A minibinder against a bacterial cyclophilin-like domain

The target was a bacterial cyclophilin-like domain-containing protein, of which the sequence used here may be one domain. Its site was a patch of strands and adjoining loops, where aromatic side chains lay among polar ones.

Target sequence: MPKMTIKIGDASYLITLYDNATGQALIDKLPMTLKMDELNGNEKFHYLSETLPTDSQRVGRIKAGDVMVYGSDCLVIFYKDFSTSYSYTPIGHIENPAGLVQALGRGSVDVTFSN

Starting design, a minibinder of 91 residues: MMTDAEKKAKAKELAEKVLKHAQDNGIDNGDEEAIAELKALAKELFDFVEDNIEDPEVIQAFRDAGRDVQYDPKDKKKIVEALKNLIEKLS

Folding the sequences together gives this model.
Amino acid sequence: MPKMTIKIGDASYLITLYDNATGQALIDKLPMTLKMDELNGNEKFHYLSETLPTDSQRVGRIKAGDVMVYGSDCLVIFYKDFSTSYSYTPIGHIENPAGLVQALGRGSVDVTFSN
Amino acid sequence: MMTDAEKKAKAKELAEKVLKHAQDNGIDNGDEEAIAELKALAKELFDFVEDNIEDPEVIQAFRDAGRDVQYDPKDKKKIVEALKNLIEKLS
Repeated sequence: MPKMTIKIGDASYLITLYDNATGQALIDKLPMTLKMDELNGNEKFHYLSETLPTDSQRVGRIKAGDVMVYGSDCLVIFYKDFSTSYSYTPIGHIENPAGLVQALGRGSVDVTFSN
Repeated sequence: MMTDAEKKAKAKELAEKVLKHAQDNGIDNGDEEAIAELKALAKELFDFVEDNIEDPEVIQAFRDAGRDVQYDPKDKKKIVEALKNLIEKLS
């Protein structure tokens, strides 16, 4: 069962990946450090330099800790619960998102992904 | 310290600036400078709403507009409608 680690400052989190082509393609690019930008107090995002396979779905409800791709190249970490009409390719979820809001902070943040 | 009414009036003023920019500029033509300015104005509005507004209808409308501006900055019609809806909630 594939897992991905994210590191934000001194905090580390495990992401359990769904079994799909998009998550596998992301794993193949690891390790990487991304400067992730803020949107709406809900999510951090980063546009990757290469595209990923897509399987966009209407997800309906977002949970803090969800990790998804918007379009073919926008990696998103969600840190609030909310309803959305947008479609994403689900990648996985952070197993224990406690403290994630504080670790991500306001504004842009560097996030290191590894496995 | 701003009252709730003053906060809504400021948010409405900022939203009207974003709306005017979206209407008057070539965001639907892929003009990168117009899109960058749209995002900068929208960020000022959305940061203000996040910090100052508690009305759930306003919050939902601003989040919808924020995703439209970020994810679909060339879809002028969608952005204009989202901003008009937000302004209505702030009125």

All structures and binding outcomes described here were computed predictions, and none was measured.

On the target, the strands contributed L39, N42, E43, F45 and Y70, and the loops contributed N40, F82, Y86, Y88 and R106. The starting binder met them mainly with helix 3, through F62, R63, R67, D68, Q70 and Y71. From helix 2 its D51 formed a salt bridge with target R106, and from helix 4 its K78 hydrogen-bonded to target Y86. Each mutant was made from the best binder so far, called the working design, and compared with it.

The first mutant, R67->L + K78->F, ranked worse than the starting design. Binder R67 had formed a salt bridge with target E43 and rested against F82 and Y86, while binder K78 had bonded to that same tyrosine. The mutant could not be placed on the target with confidence. Neither hydrophobic side chain can make those polar contacts, which may explain the decline, although the two effects were not separated.

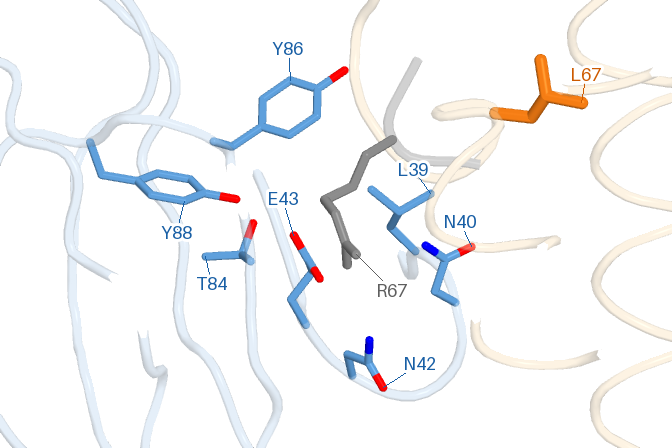
R67->L overlaid on the earlier design's pose near target E43, Y86 and Y88, with the old side chain gray, the new one orange and target residues blue. Here and below, any dashes link polar atoms that lie close in one sampled model; some don't hold up in repeat predictions, and the text doesn't count them.

Predicted affinity was also lower for R63->L + Q70->W. Binder R63 had hydrogen-bonded to target N40 and N42, and binder Q70 had lain against target L39 and F45. No reliable complex emerged. Leucine offers no side-chain hydrogen bond, and tryptophan may have been too bulky for the space that glutamine filled.

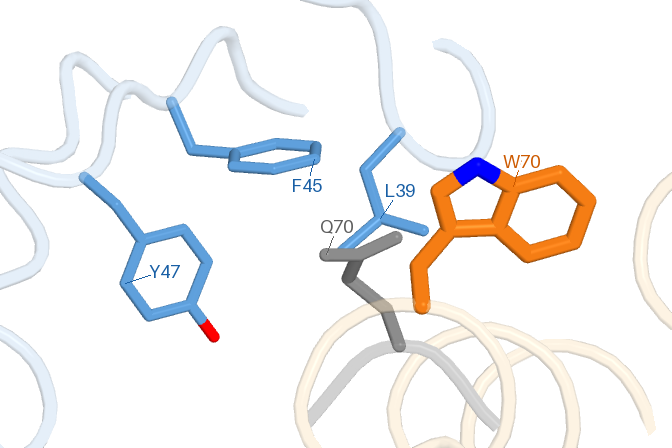
Binder Q70->W beside target L39, F45 and Y47.

Q70->S + Y71->F scored below the starting design, which remained the working design. Binder Y71 had sat among target L39, Y70, Y86 and Y88 and hydrogen-bonded to E43. The mutant's placement was uncertain, but phenylalanine lacks the hydroxyl for that bond, and serine would probably cover less of target L39 and F45 than glutamine had.

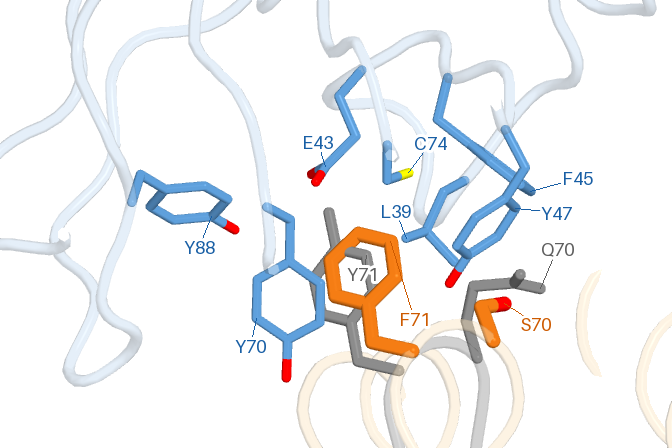
Binder Q70->S + Y71->F with target L39, E43, F45, Y70 and Y88.

E50->V + R67->Q ranked far better and became the working design. On helix 2, E50 had only grazed target N40 and G41, whereas valine settled against G41. On helix 3, glutamine gave up the salt bridge to target E43, kept contact with Y86 and hydrogen-bonded to T84 and Y88. Binder Y71 also gained a bond to target Y88, and binder R63 shifted its packing from target N40 to F82. An amide, which both donates and accepts hydrogen bonds, plausibly suited this hydroxyl-rich spot, but the valine may share the credit.

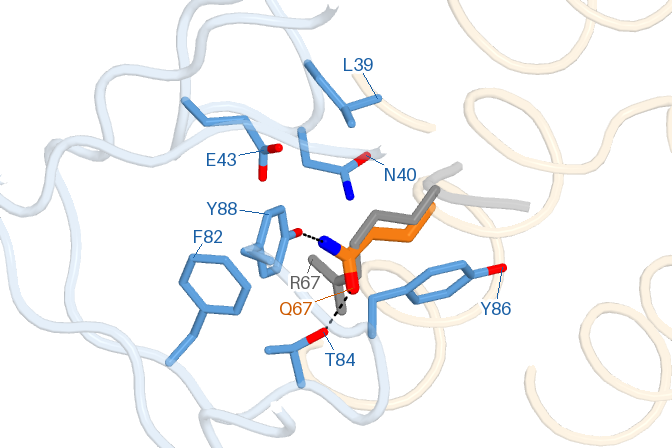
Binder R67->Q among target E43, F82, T84, Y86 and Y88.

Against this new working design, G66->Y + D68->H was expected to hurt binding severely. Binder G66 on helix 3 had been just within reach of target L39 and N40, and binder D68 had hydrogen-bonded to target Y86. The mutant had no dependable bound arrangement. A ring in place of glycine could have held the helix away from the target, though the histidine may also have contributed.

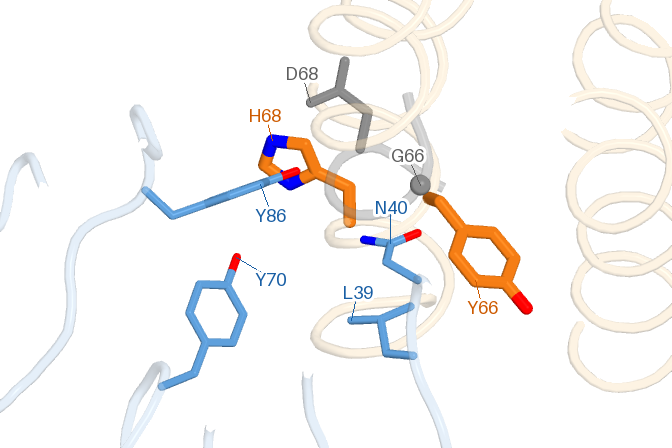
Binder G66->Y + D68->H near target L39, N40, Y70 and Y86.

R63->I + Q67->K scored far below the working design. Binder R63 had made a backbone hydrogen bond to target N40 and leaned on F82, and binder Q67 had bonded to target T84 and Y88. The new contacts could not be established. Lysine cannot accept a hydrogen bond through its side chain, so it may have been a poor substitute for the amide; the isoleucine's part was unresolved.

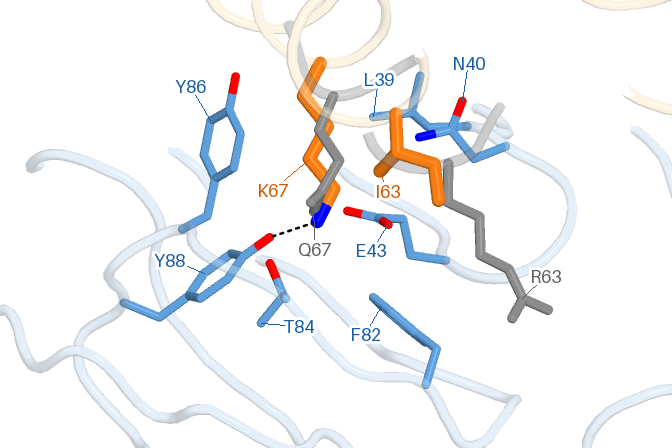
Binder R63->I + Q67->K with target N40, F82, T84 and Y88.

D68->S + K78->R left predicted affinity about the same and was not kept. Serine still bonded to target Y86, now through the backbone. On helix 4, K78 had by this stage only brushed target Y86, while arginine packed against it and hydrogen-bonded to both S85 and Y86. Added contacts on this loop thus brought no evident net benefit.

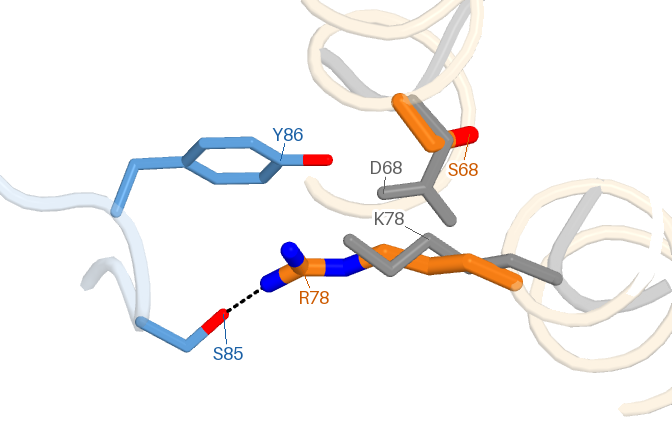
Binder D68->S + K78->R beside target S85 and Y86.

Predicted affinity was much lower with Q67->G + Q70->R. Glycine removed the side chain that had bonded to target T84 and Y88, and it also tends to destabilize helices. Arginine brought a charge to a position facing the hydrophobic target residues L39 and F45. Either could explain why no convincing complex was obtained.

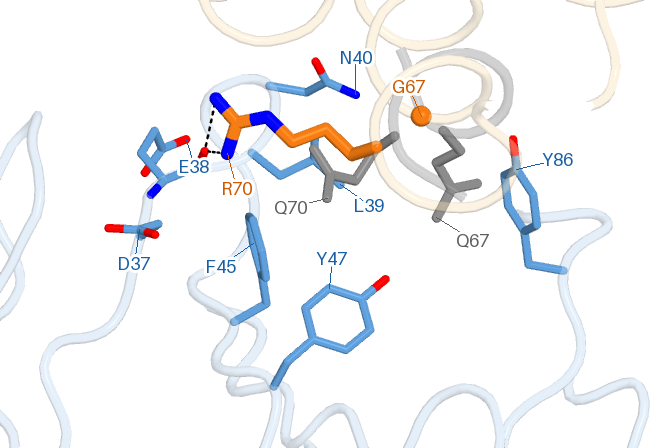
Binder Q67->G + Q70->R near target L39, F45, Y47 and Y86.

R63->T + D72->E scored far above the working design, and both replacements were carried forward. Threonine preserved the backbone bond to target N40 and the contact with F82. In the loop after helix 3, D72 had bonded to target Y86; the longer glutamate lay against that ring and reached target Y70 with a hydrogen bond. Binder Q67 also gained a bond to target E43. Extra reach at 72 and a less flexible side chain at 63 are both plausible causes, and neither was tested alone.

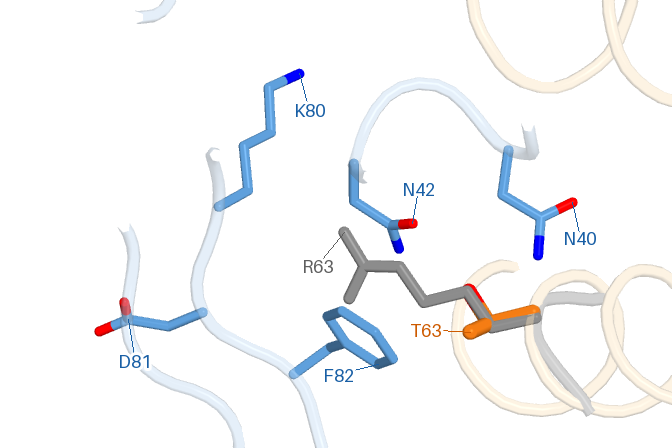
Binder R63->T with target N40, N42 and F82.

F62->Y + D68->I ranked worse. Tyrosine kept the ring's contact with target N40 and added a hydrogen bond to its backbone, while isoleucine traded the aspartate's bond to target Y86 for packing. Elsewhere, binder V50 lost touch with target G41, and binder E72 switched its bond from target Y70 to Y86. These losses may have outweighed the new bond.

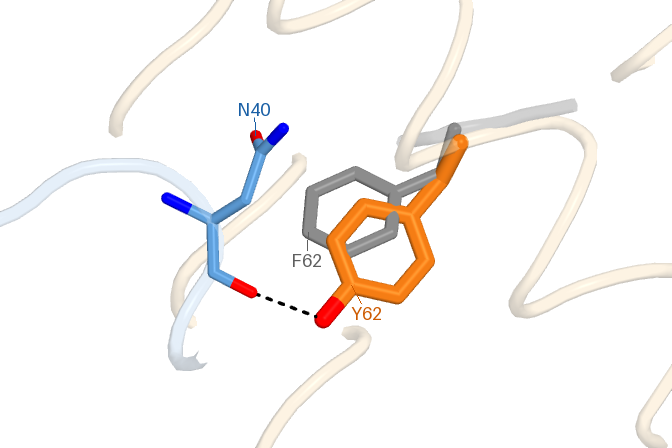
Binder F62->Y beside target N40.

Q67->N + L90->A was expected to hurt binding greatly. Binder Q67 had bonded to target E43, T84 and Y88. Asparagine, one methylene shorter, still touched target Y86 but bonded to N40 instead. Binder Y71 lost both its bond and its packing with target Y88 and picked up L39. Position 90 on helix 4 had no lasting target contact before or after, so the shortened amide was the likelier cause, although alanine could have weakened the binder's own fold.

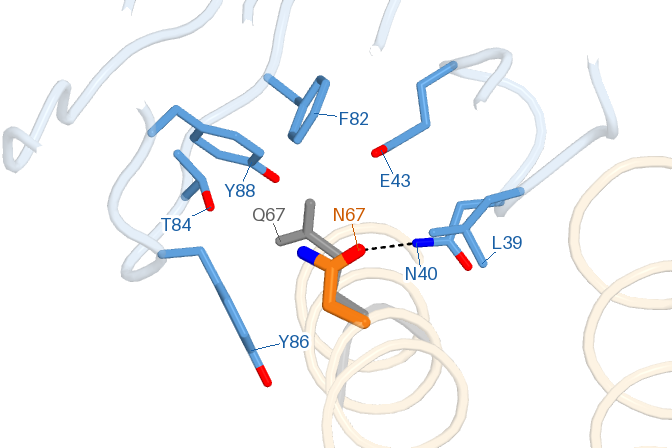
Binder Q67->N among target N40, E43, T84, Y86 and Y88.

F62->N + G66->H ranked far worse as well. The mutant, whose position on the target was unresolved, lacked the ring that had rested on target N40 and carried a bulky residue where glycine had faced L39 and N40. As with tyrosine at 66, crowding was a reasonable inference, but each of those replacements came with a second one.

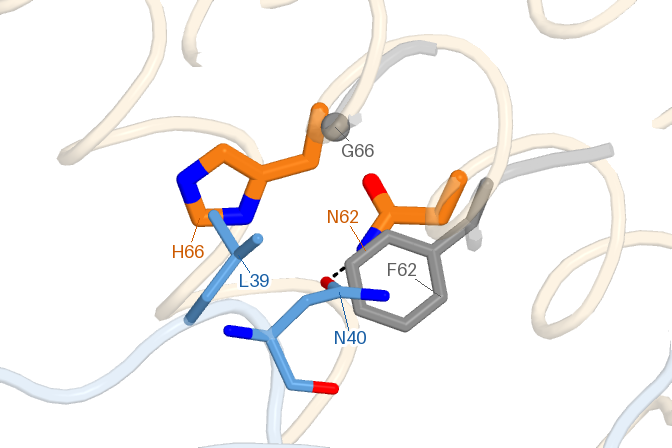
Binder F62->N + G66->H near target L39 and N40.

With F62->L + Q70->Y, predicted affinity was lower. Leucine scarcely reached target N40, where phenylalanine had packed, while the new tyrosine met target L39 and F45 as glutamine had. Binder F46 gained contact with target L39, and binder T63 bonded to target N42. The thinner packing at 62 may have cost more than these additions returned.

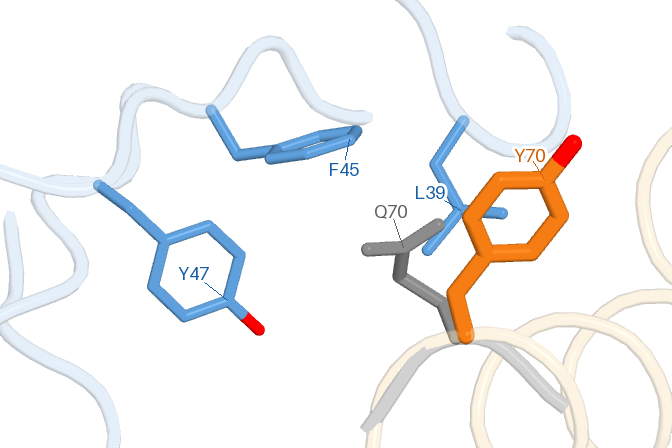
Binder Q70->Y beside target L39, F45 and Y47.

Q70->Y + Y71->S scored far below the working design. Binder Y71 had bonded to target E43 and Y88 and nestled among target Y70, Y86 and Y88, a role for which serine is too small. No trustworthy complex was found. Since tyrosine at binder position 70 had still packed against target L39 and F45 in the preceding mutant, suspicion fell mainly on the missing ring at 71.

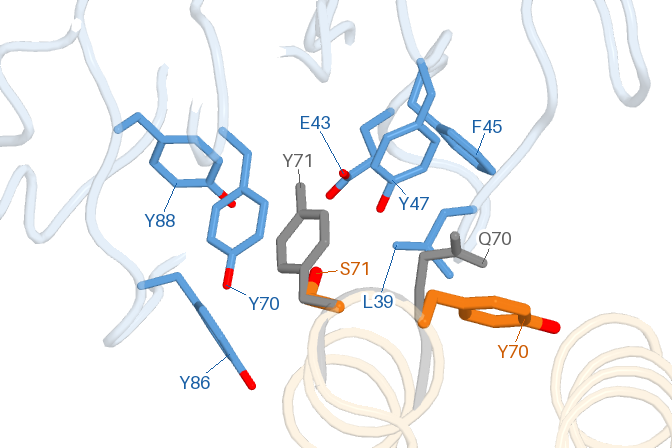
Binder Q70->Y + Y71->S overlaid on the earlier design's pose, with target L39, E43, F45, Y70, Y86 and Y88.

F46->Q + K78->E was expected to help binding and became the working design. On helix 2, F46 had made only glancing contact with target N40; glutamine packed against L39 and N40 and hydrogen-bonded to the N40 backbone. Glutamate at 78 lost the lysine's marginal contact with target Y86. The contacts point to the glutamine, whose amide suits an exposed backbone, although the charge reversal may also have mattered.

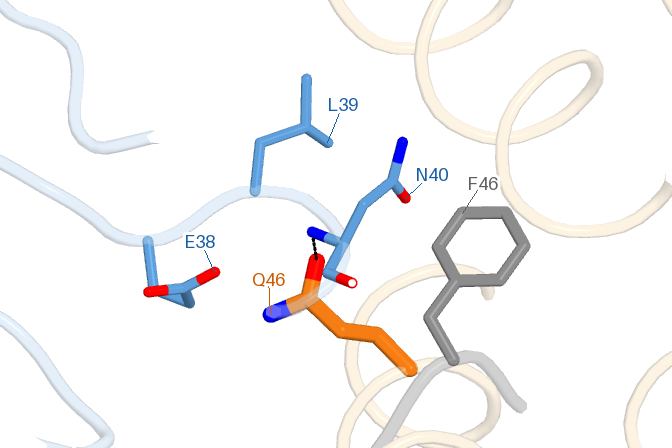
Binder F46->Q with target E38, L39 and N40.

T63->L + Y71->W ranked far worse. Binder T63 had engaged target N40 and F82, and binder Y71 had joined the target's tyrosine cluster. The mutant's contacts were too uncertain to read. Tryptophan is larger than tyrosine and lacks the hydroxyl suited to target E43 and Y88, so it may have fitted poorly, but an effect of the leucine could not be excluded.

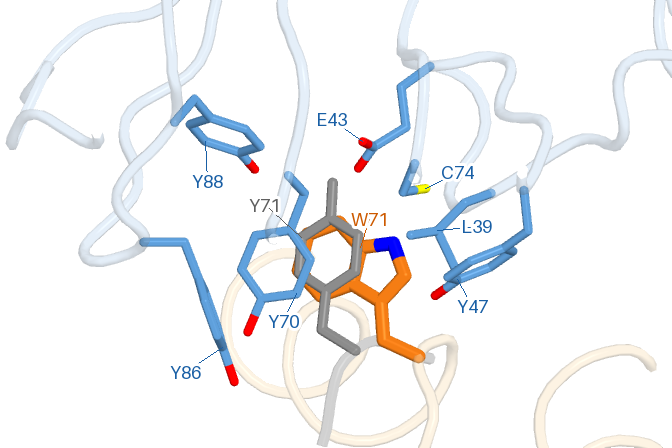
Binder Y71->W overlaid on the earlier design's pose, near target E43, Y70, Y86 and Y88.

The best design overall carried F46->Q + E50->V + R63->T + R67->Q + D72->E + K78->E. It ranked far better than the start, and its interface was predicted with confidence.

Final design: MMTDAEKKAKAKELAEKVLKHAQDNGIDNGDEEAIAELKALAKELQDFVVDNIEDPEVIQAFTDAGQDVQYEPKDKKEIVEALKNLIEKLS

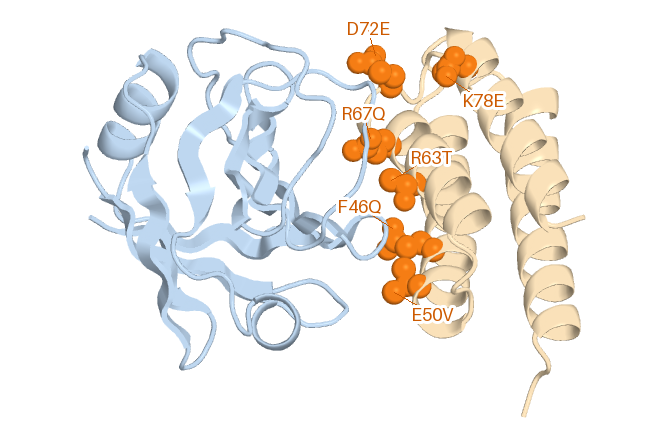
The whole final complex, with the target pale blue, the binder pale orange and side chains that differ from the start as orange spheres.

The predictions favored a binder that laid helix 3 across the site with glutamine at 67 and tyrosine at 71. The glutamine had the length to bond to target E43, T84 and Y88, and the tyrosine combined aromatic packing with bonds to E43 and Y88. Around them, the preferred residues were phenylalanine at 62 against target N40, threonine at 63 against F82, glycine at 66, and glutamine at 70, which covered target L39 and F45 and bonded to Y47. At the edges, the best design used binder Q46 and V50 on target N40 and G41, binder D68 and E72 on target Y86 and Y70, and binder D51 and Q60 on target R106 and the S83 backbone.

The predictions disfavored bulk at 66, a shorter, hydrophobic or positively charged residue at 67, loss of the ring at 62, and every alternative tried at 70 and 71. Because replacements came in pairs, these preferences remain inferences. Added contacts at the rim were not enough on their own, and the favored designs kept the central hydrogen bonds and packing together.